Mutating a nanobody against a Bacillales post-transcriptional regulator

The target is a post-transcriptional regulator from Bacillales, possibly one domain of it: MEMNDISRQIEELCNSKAEEFALMGYEHITGKSIWECVSENYNENELPPLHQIVNDILTLKVTTYMNWMMVKVYKSTI

The starting nanobody, numbered sequentially along its chain: QVQLVESGGGSVQAGGSLRLSCAASGSTSGIRGMGWYRQAPGKQRELVAAIIMGVWTEYADFVKGRFTISRDNAKNTVYLQMNSLKPEDTAVYYCKARARVSSTSRATYDYWGQGTQVTVSS

Folding the sequences together gives this model.
């Protein structure tokens, strides 16, 4: 599996998680912001193996995301 | 404490391709995202493409599938593959990295490269 295919799989999962939160009433959440939240403690040079990334996305709770988002709103995004 | 060195700019005829590289050095473990911006004479600097934590990619609307951003995590290097170049793509292209201020901070700082000239002639 090429790196581009892995990245697209991660992006799809993050978009799906954003949709999950939207169904719970938390609108305007993007897959990008889900990725930023999940990857908060990752090192860009040494990402965890895919199964760990997938688990981190699937188990992300909306309250964890919302707390992270409140702190992040103080800072600009890239 | 992040230094960015761009390379790969130059002159090319319309329809041609160029590959830009941006190598990051220094305190690179705190990098959260990297991207490319461009600035043409008389215009404001604008986002071209970004890659977040080596995975999430974004592109400006004007790219329309012509450019691809990618990252080599082992080399701390981000690339911009530019295909089907148009004279309108003529600009100075800048690499940008957003990195944490320290290992214990969520605050970030933006670092910029010196820029590399891309010139597309008809």
């Amino acid at each position: 599996m090429e790196m581009n295919d892995i990245s697209r799989q991660i992006e799809e999962l993050c978009n799906s998680k954003a949709e999950e939160f939207a169904l719970m009433g938390y609108e305007h959440i993007t897959g990008k912001s889900i990725w930023e939240c999940v990857s908060e403690n990752y090192n860009e040079n040494e990402l965890p193996p895919l199964h760990q990334i997938v688990n981190d996305i699937l188990t992300l709770k909306v309250t964890t995301y919302m707390n992270w988002m409140m702190v992040k709103v103080y800072k600009s995004t890239i | 404490q992040v230094q960015l060195v761009e390379s790969g700019g130059g002159s090319v005829q319309a329809g041609g391709s160029l590959r830009l590289s941006c190598a990051a050095s220094g305190s690179t473990s705190g990098i959260r995202g990297m991207g490319w911006y461009r600035q043409a004479p008389g215009k404001q600097r604008e986002l071209v493409a970004a890659i977040i934590m080596g995975v999430w990619t974004e592109y400006a609307d004007f790219v329309k599938g012509r450019f691809t951003i990618s990252r080599d995590n082992a080399k701390n290097t981000v690339y911009l593959q530019m295909n089907s170049l148009k004279p309108e793509d003529t600009a100075v292209y800048y690499c940008k990295a957003r990195a944490r201020v320290s290992s214990t901070s969520r605050a970030t700082y933006d670092y910029w490269g010196q820029g590399t000239q891309v010139t597309v002639s008809s």

All structures here are computer models, and every binding effect is predicted from them rather than measured.

1. The first round applies R32Y+M53Y+T57N+R98F to the starting nanobody, our baseline, and the predicted effect is strongly negative. In the baseline, the binder's R32 (CDR1) and R98 (CDR3) hydrogen-bond to target backbone, M53 (CDR2) rests against the target's W35, and T57 bonds through its backbone to the target's E11. The variant has no reliable pose, so no single mutation can be blamed.

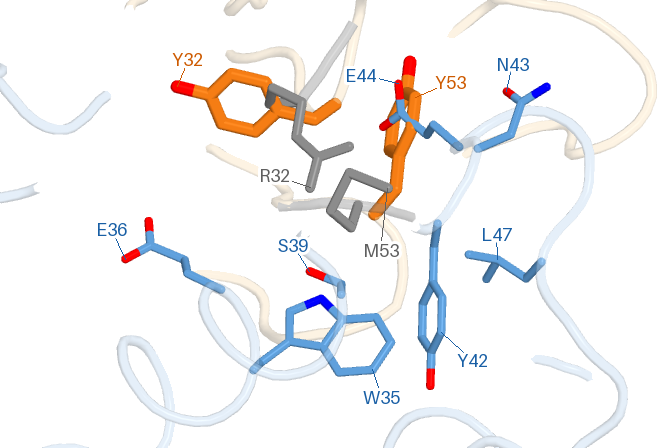
M53Y and R32Y, overlaid on the earlier pose near target W35, S39 and Y42, with old side chains gray, new ones orange and target residues blue. Each close-up shows one of several predicted models, with close polar atoms joined by dashes; the text goes by what most predictions agree on, which may be fewer bonds.

2. W56F, in CDR2, comes out behind in the prediction. Phenylalanine touches the same target residues as tryptophan: E11, G31, K32 and W35. The contacts don't explain the loss, though the smaller ring may fill this spot less well in the present pose.

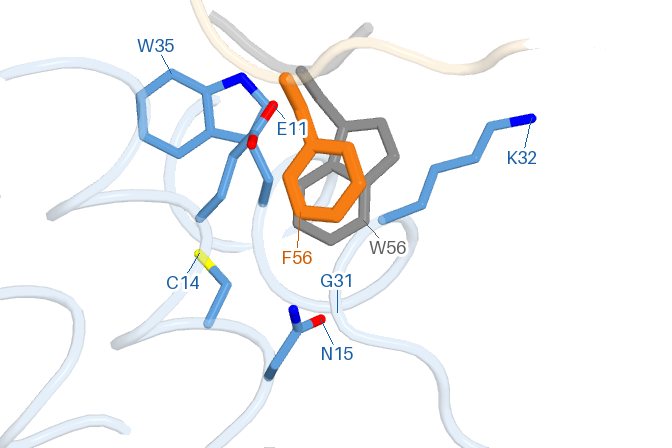
W56F beside target E11, G31, K32 and W35.

3. With I52Y+M53L+W56I+E58D, the modelled interaction gets much weaker. This changes three CDR2 residues that lean on the target's W35 and shortens the acid that pairs with its K32. The model cannot place the variant with confidence, so the new contacts are unknown.

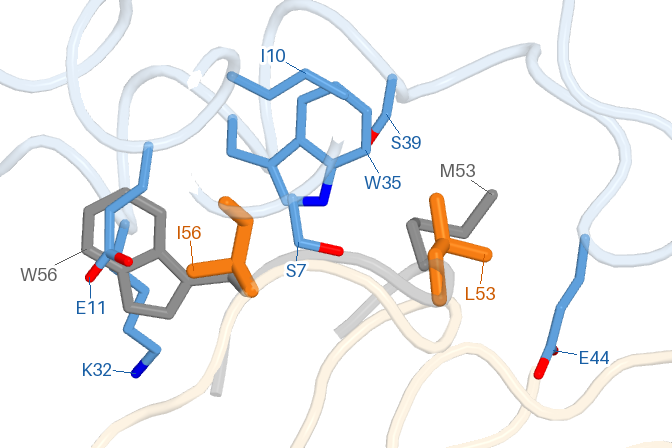
W56I and M53L near target E11, K32, W35 and S39.

4. R98T leaves the prediction essentially unchanged, and the baseline stays. The arginine bonds to the backbone of target S76 and T77 and lies against T77 and I78, while threonine makes no lasting contact. That grip on the target's tail apparently contributes little.

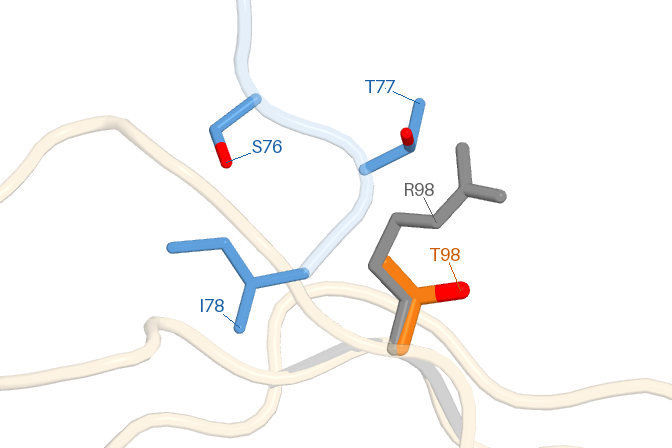
R98T next to target S76, T77 and I78.

5. M53L is computed to be highly unfavorable. Methionine spans target W35, S39, Y42 and E44, but leucine misses Y42. The binder's R32 also stops packing against target E40, and its framework residues R71 and N76 lose hydrogen bonds to target N45. In this setting, a shorter, branched side chain seems to unsettle its neighbors.

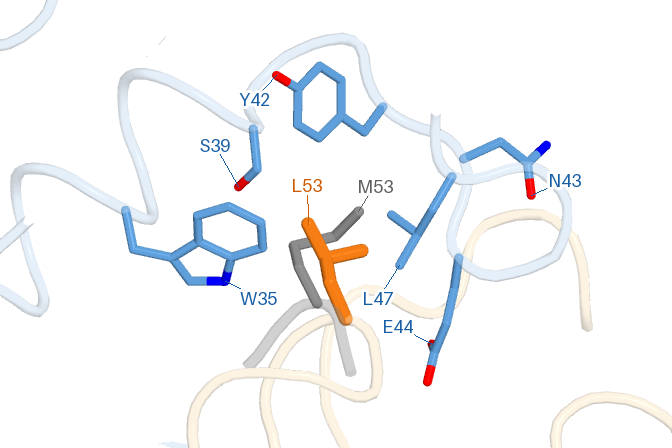
M53L among target W35, S39, Y42 and E44.

6. For I52V, the predicted effect is neutral, and the mutation is not kept. Valine preserves both the backbone hydrogen bond and the packing with the target's W35, giving up only target I78. Again, a contact with the tail looks dispensable.

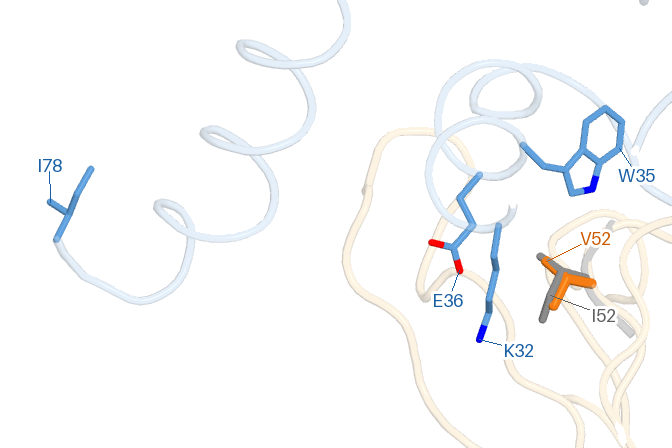
I52V near target W35 and I78.

7. G33S+G54F+T57I+R100H comes out far behind in the prediction. The binder's F54 lies against target E44 and L47, but glycine's backbone bond to E44 is gone. So are position 57's bond to target E11 and R100's salt bridge to target E40, while S33 finds no stable partner. The added hydrophobic contact probably cannot repay so many polar losses.

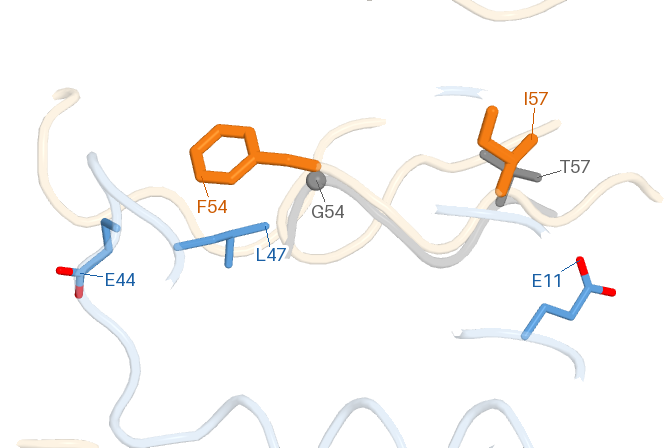
G54F and T57I with target E11, E44 and L47.

8. The predicted effect of R32I+I52N+R98Y+A107G is heavily negative, and no dependable pose emerges. Isoleucine cannot reproduce R32's side-chain bonds to target S39, E40 and Y42, and asparagine puts a polar group where I52 meets the target's W35. Either could hurt, but this round cannot separate the four changes.

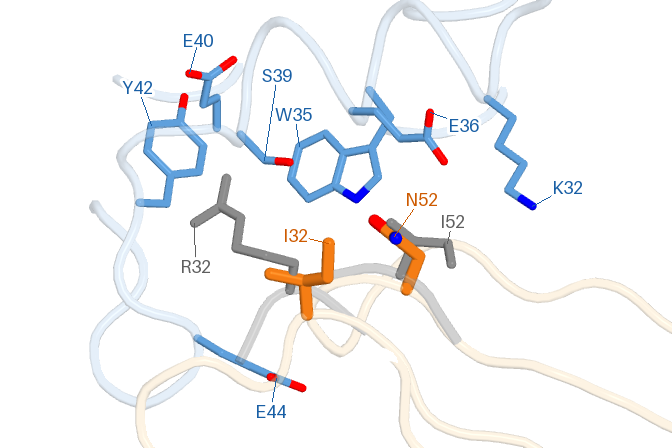
I52N and R32I near target W35, S39, E40 and Y42.

9. Under S29Q+R32H+T57K+R98A, the modelled interaction gets weaker. The binder's K57 keeps the backbone bond to target E11 and adds a hydrogen bond to target N4, while Q29 and A98 make no persistent contact. H32 merely grazes target E44, losing arginine's three backbone partners. Since removing R98 cost little in round 4, R32H is a plausible, unproven culprit.

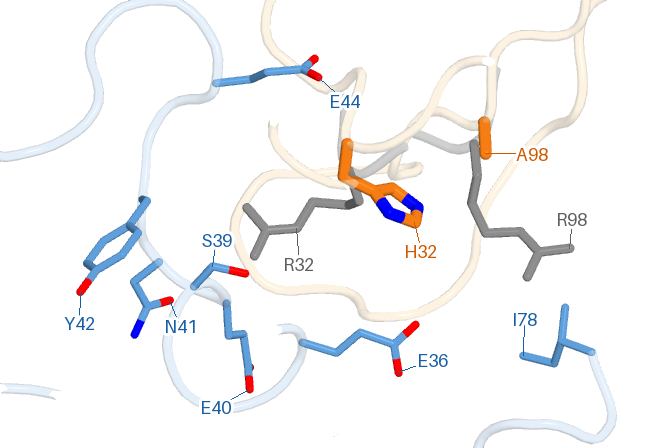
R32H and R98A near target S39, E40, Y42, E44 and I78.

10. I52A is computed to be very unfavorable. Alanine retains the backbone bond to the target's W35 but no longer packs against it. Valine did both and was tolerated, which suggests this position needs enough hydrophobic bulk to reach the ring.

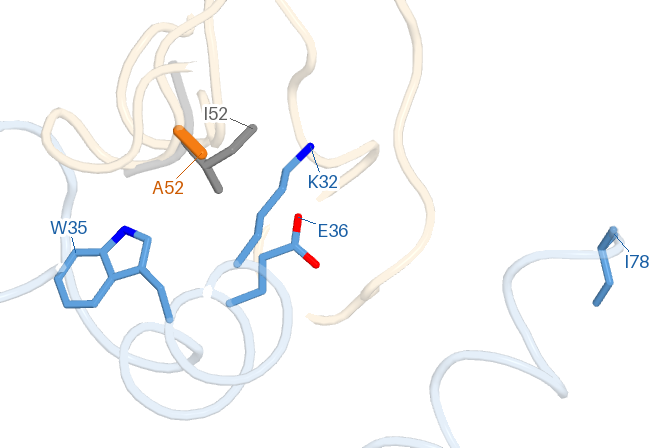
I52A beside target W35 and I78.

11. T57R comes out ahead in the prediction and becomes the baseline. Arginine keeps threonine's backbone bond to the target's E11 and adds a salt bridge to it, likely because the long, positive side chain can reach that acid. Elsewhere, the binder's R98 gains a bond to the backbone of target K75, and its T108 meets target Y74.

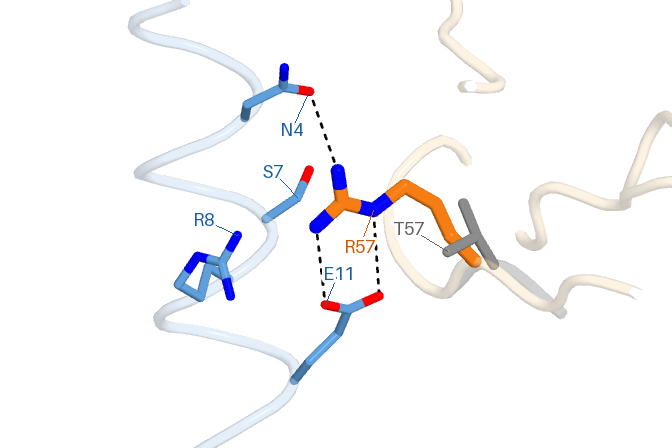
T57R with target N4, S7, R8 and E11.

12. M53L, now on the R57 baseline, again makes the modelled interaction much weaker. Leucine keeps target W35, S39 and E44 but drops Y42 and N43. The binder's G54 and R71 also lose hydrogen bonds to target E44 and N45, respectively. With these neighbors, methionine's reach into the target loop appears to matter.

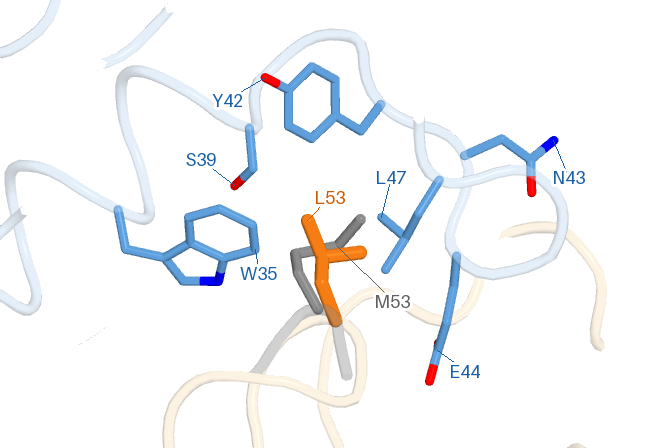
M53L near target W35, Y42, N43 and E44.

13. For I52Y, the predicted effect is negative. Tyrosine holds on to target W35 but trades packing on K32 for E36, and the binder's K96 and R98 lose touch with target I78. Alongside the valine and alanine results, this suggests a space best suited to a medium-sized aliphatic residue.

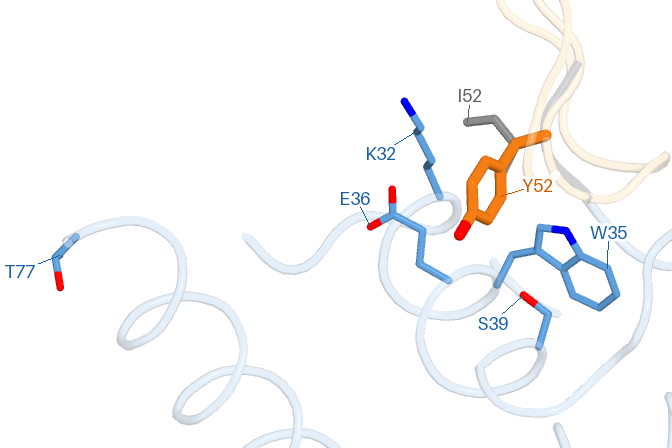
I52Y among target K32, W35 and E36.

14. M53L+V55I+W56F+R106T is computed to be favorable and becomes the baseline. The pose shifts: L53 and I55 both touch target W35 and L47, I55's backbone bonds to target S7, and F56 adds target C14. In CDR3, T106 replaces a salt bridge to target E40 with packing there and a hydrogen bond to target K75. The binder's R32 now forms a salt bridge with target E44. M53L and W56F each lost alone, so their value seems to depend on their neighbors, and no one mutation can take the credit.

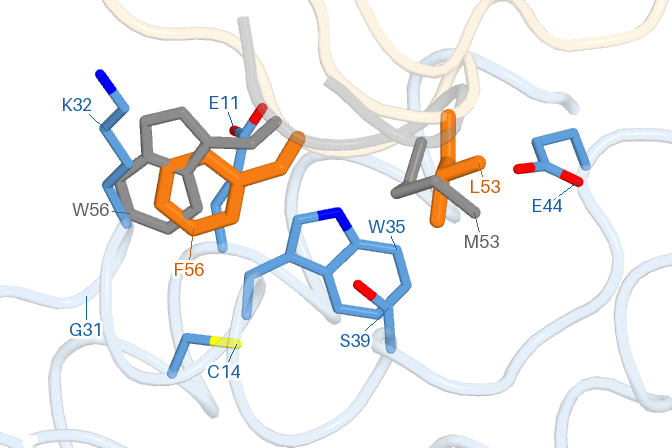
W56F and M53L with target C14, K32, W35 and E44.

15. With S29Y+I55G+F56S+R100K, the design falls far behind in the prediction and has no trustworthy pose. Glycine and serine strip out side chains that cover the target's I10, C14 and W35, a likely cost. The changes to S29, whose backbone bonds to target N45, and R100, paired with target E44, may also contribute.

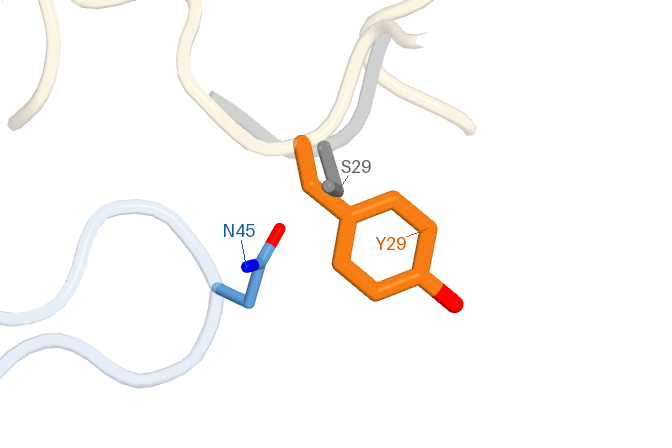
S29Y, overlaid on the earlier pose, near target N45.

16. R32M+I52K+I55S+T106N has a strongly negative predicted effect. The nanobody docks differently, with M32 against target M3 and L47, and N106 at target E46 and L47. K52 and S55 no longer pack on the target's W35, and R32's salt bridge is gone. Losing hydrophobic and charged anchors together probably undoes the earlier pose.

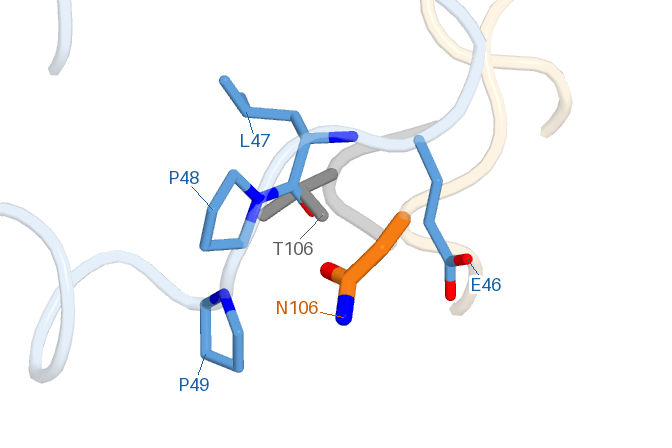
T106N, with the old binder overlaid on the new pose, near target E46 and L47.

The best design is the one from round 14, which carries M53L+V55I+W56F+T57R+R106T and comes out ahead of the start in the prediction: QVQLVESGGGSVQAGGSLRLSCAASGSTSGIRGMGWYRQAPGKQRELVAAIILGIFREYADFVKGRFTISRDNAKNTVYLQMNSLKPEDTAVYYCKARARVSSTSTATYDYWGQGTQVTVSS

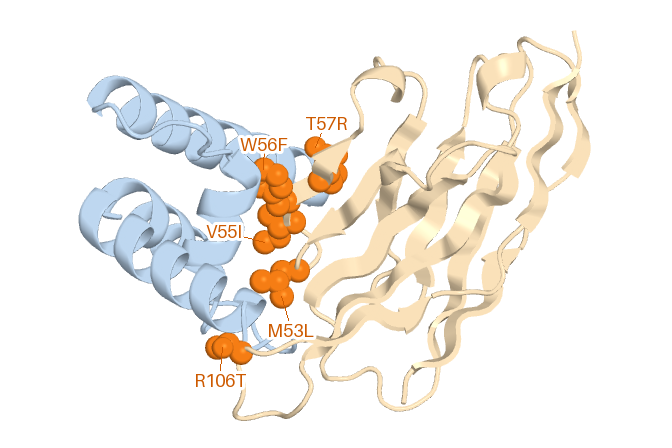
The final complex, with the target pale blue, the binder pale orange and the side chains changed from the start as orange spheres.

So what does this target want? The predictions favor a hydrophobic CDR2 gathered around the target's W35 and extending to its I10, C14 and L47. Binder position 52 suits isoleucine or valine. Positions 53, 55 and 56 do best as leucine, isoleucine and phenylalanine, a set that succeeds together with T106. Without those partners, methionine at 53 and tryptophan at 56 are preferred.

Around this core, the models favor complementary charges. Arginine at binder position 57, paired with target E11, is the one gain isolated to a single mutation. The best design also has R32 and R100 on target E44, and E58 on target K32, though none is tested alone. The binder's R98 looks optional.

The predictions argue against alanine or tyrosine at 52, and against M53L or W56F by themselves. Combinations that replace R32 or put tiny or polar residues at 55 and 56 also consistently fare worse.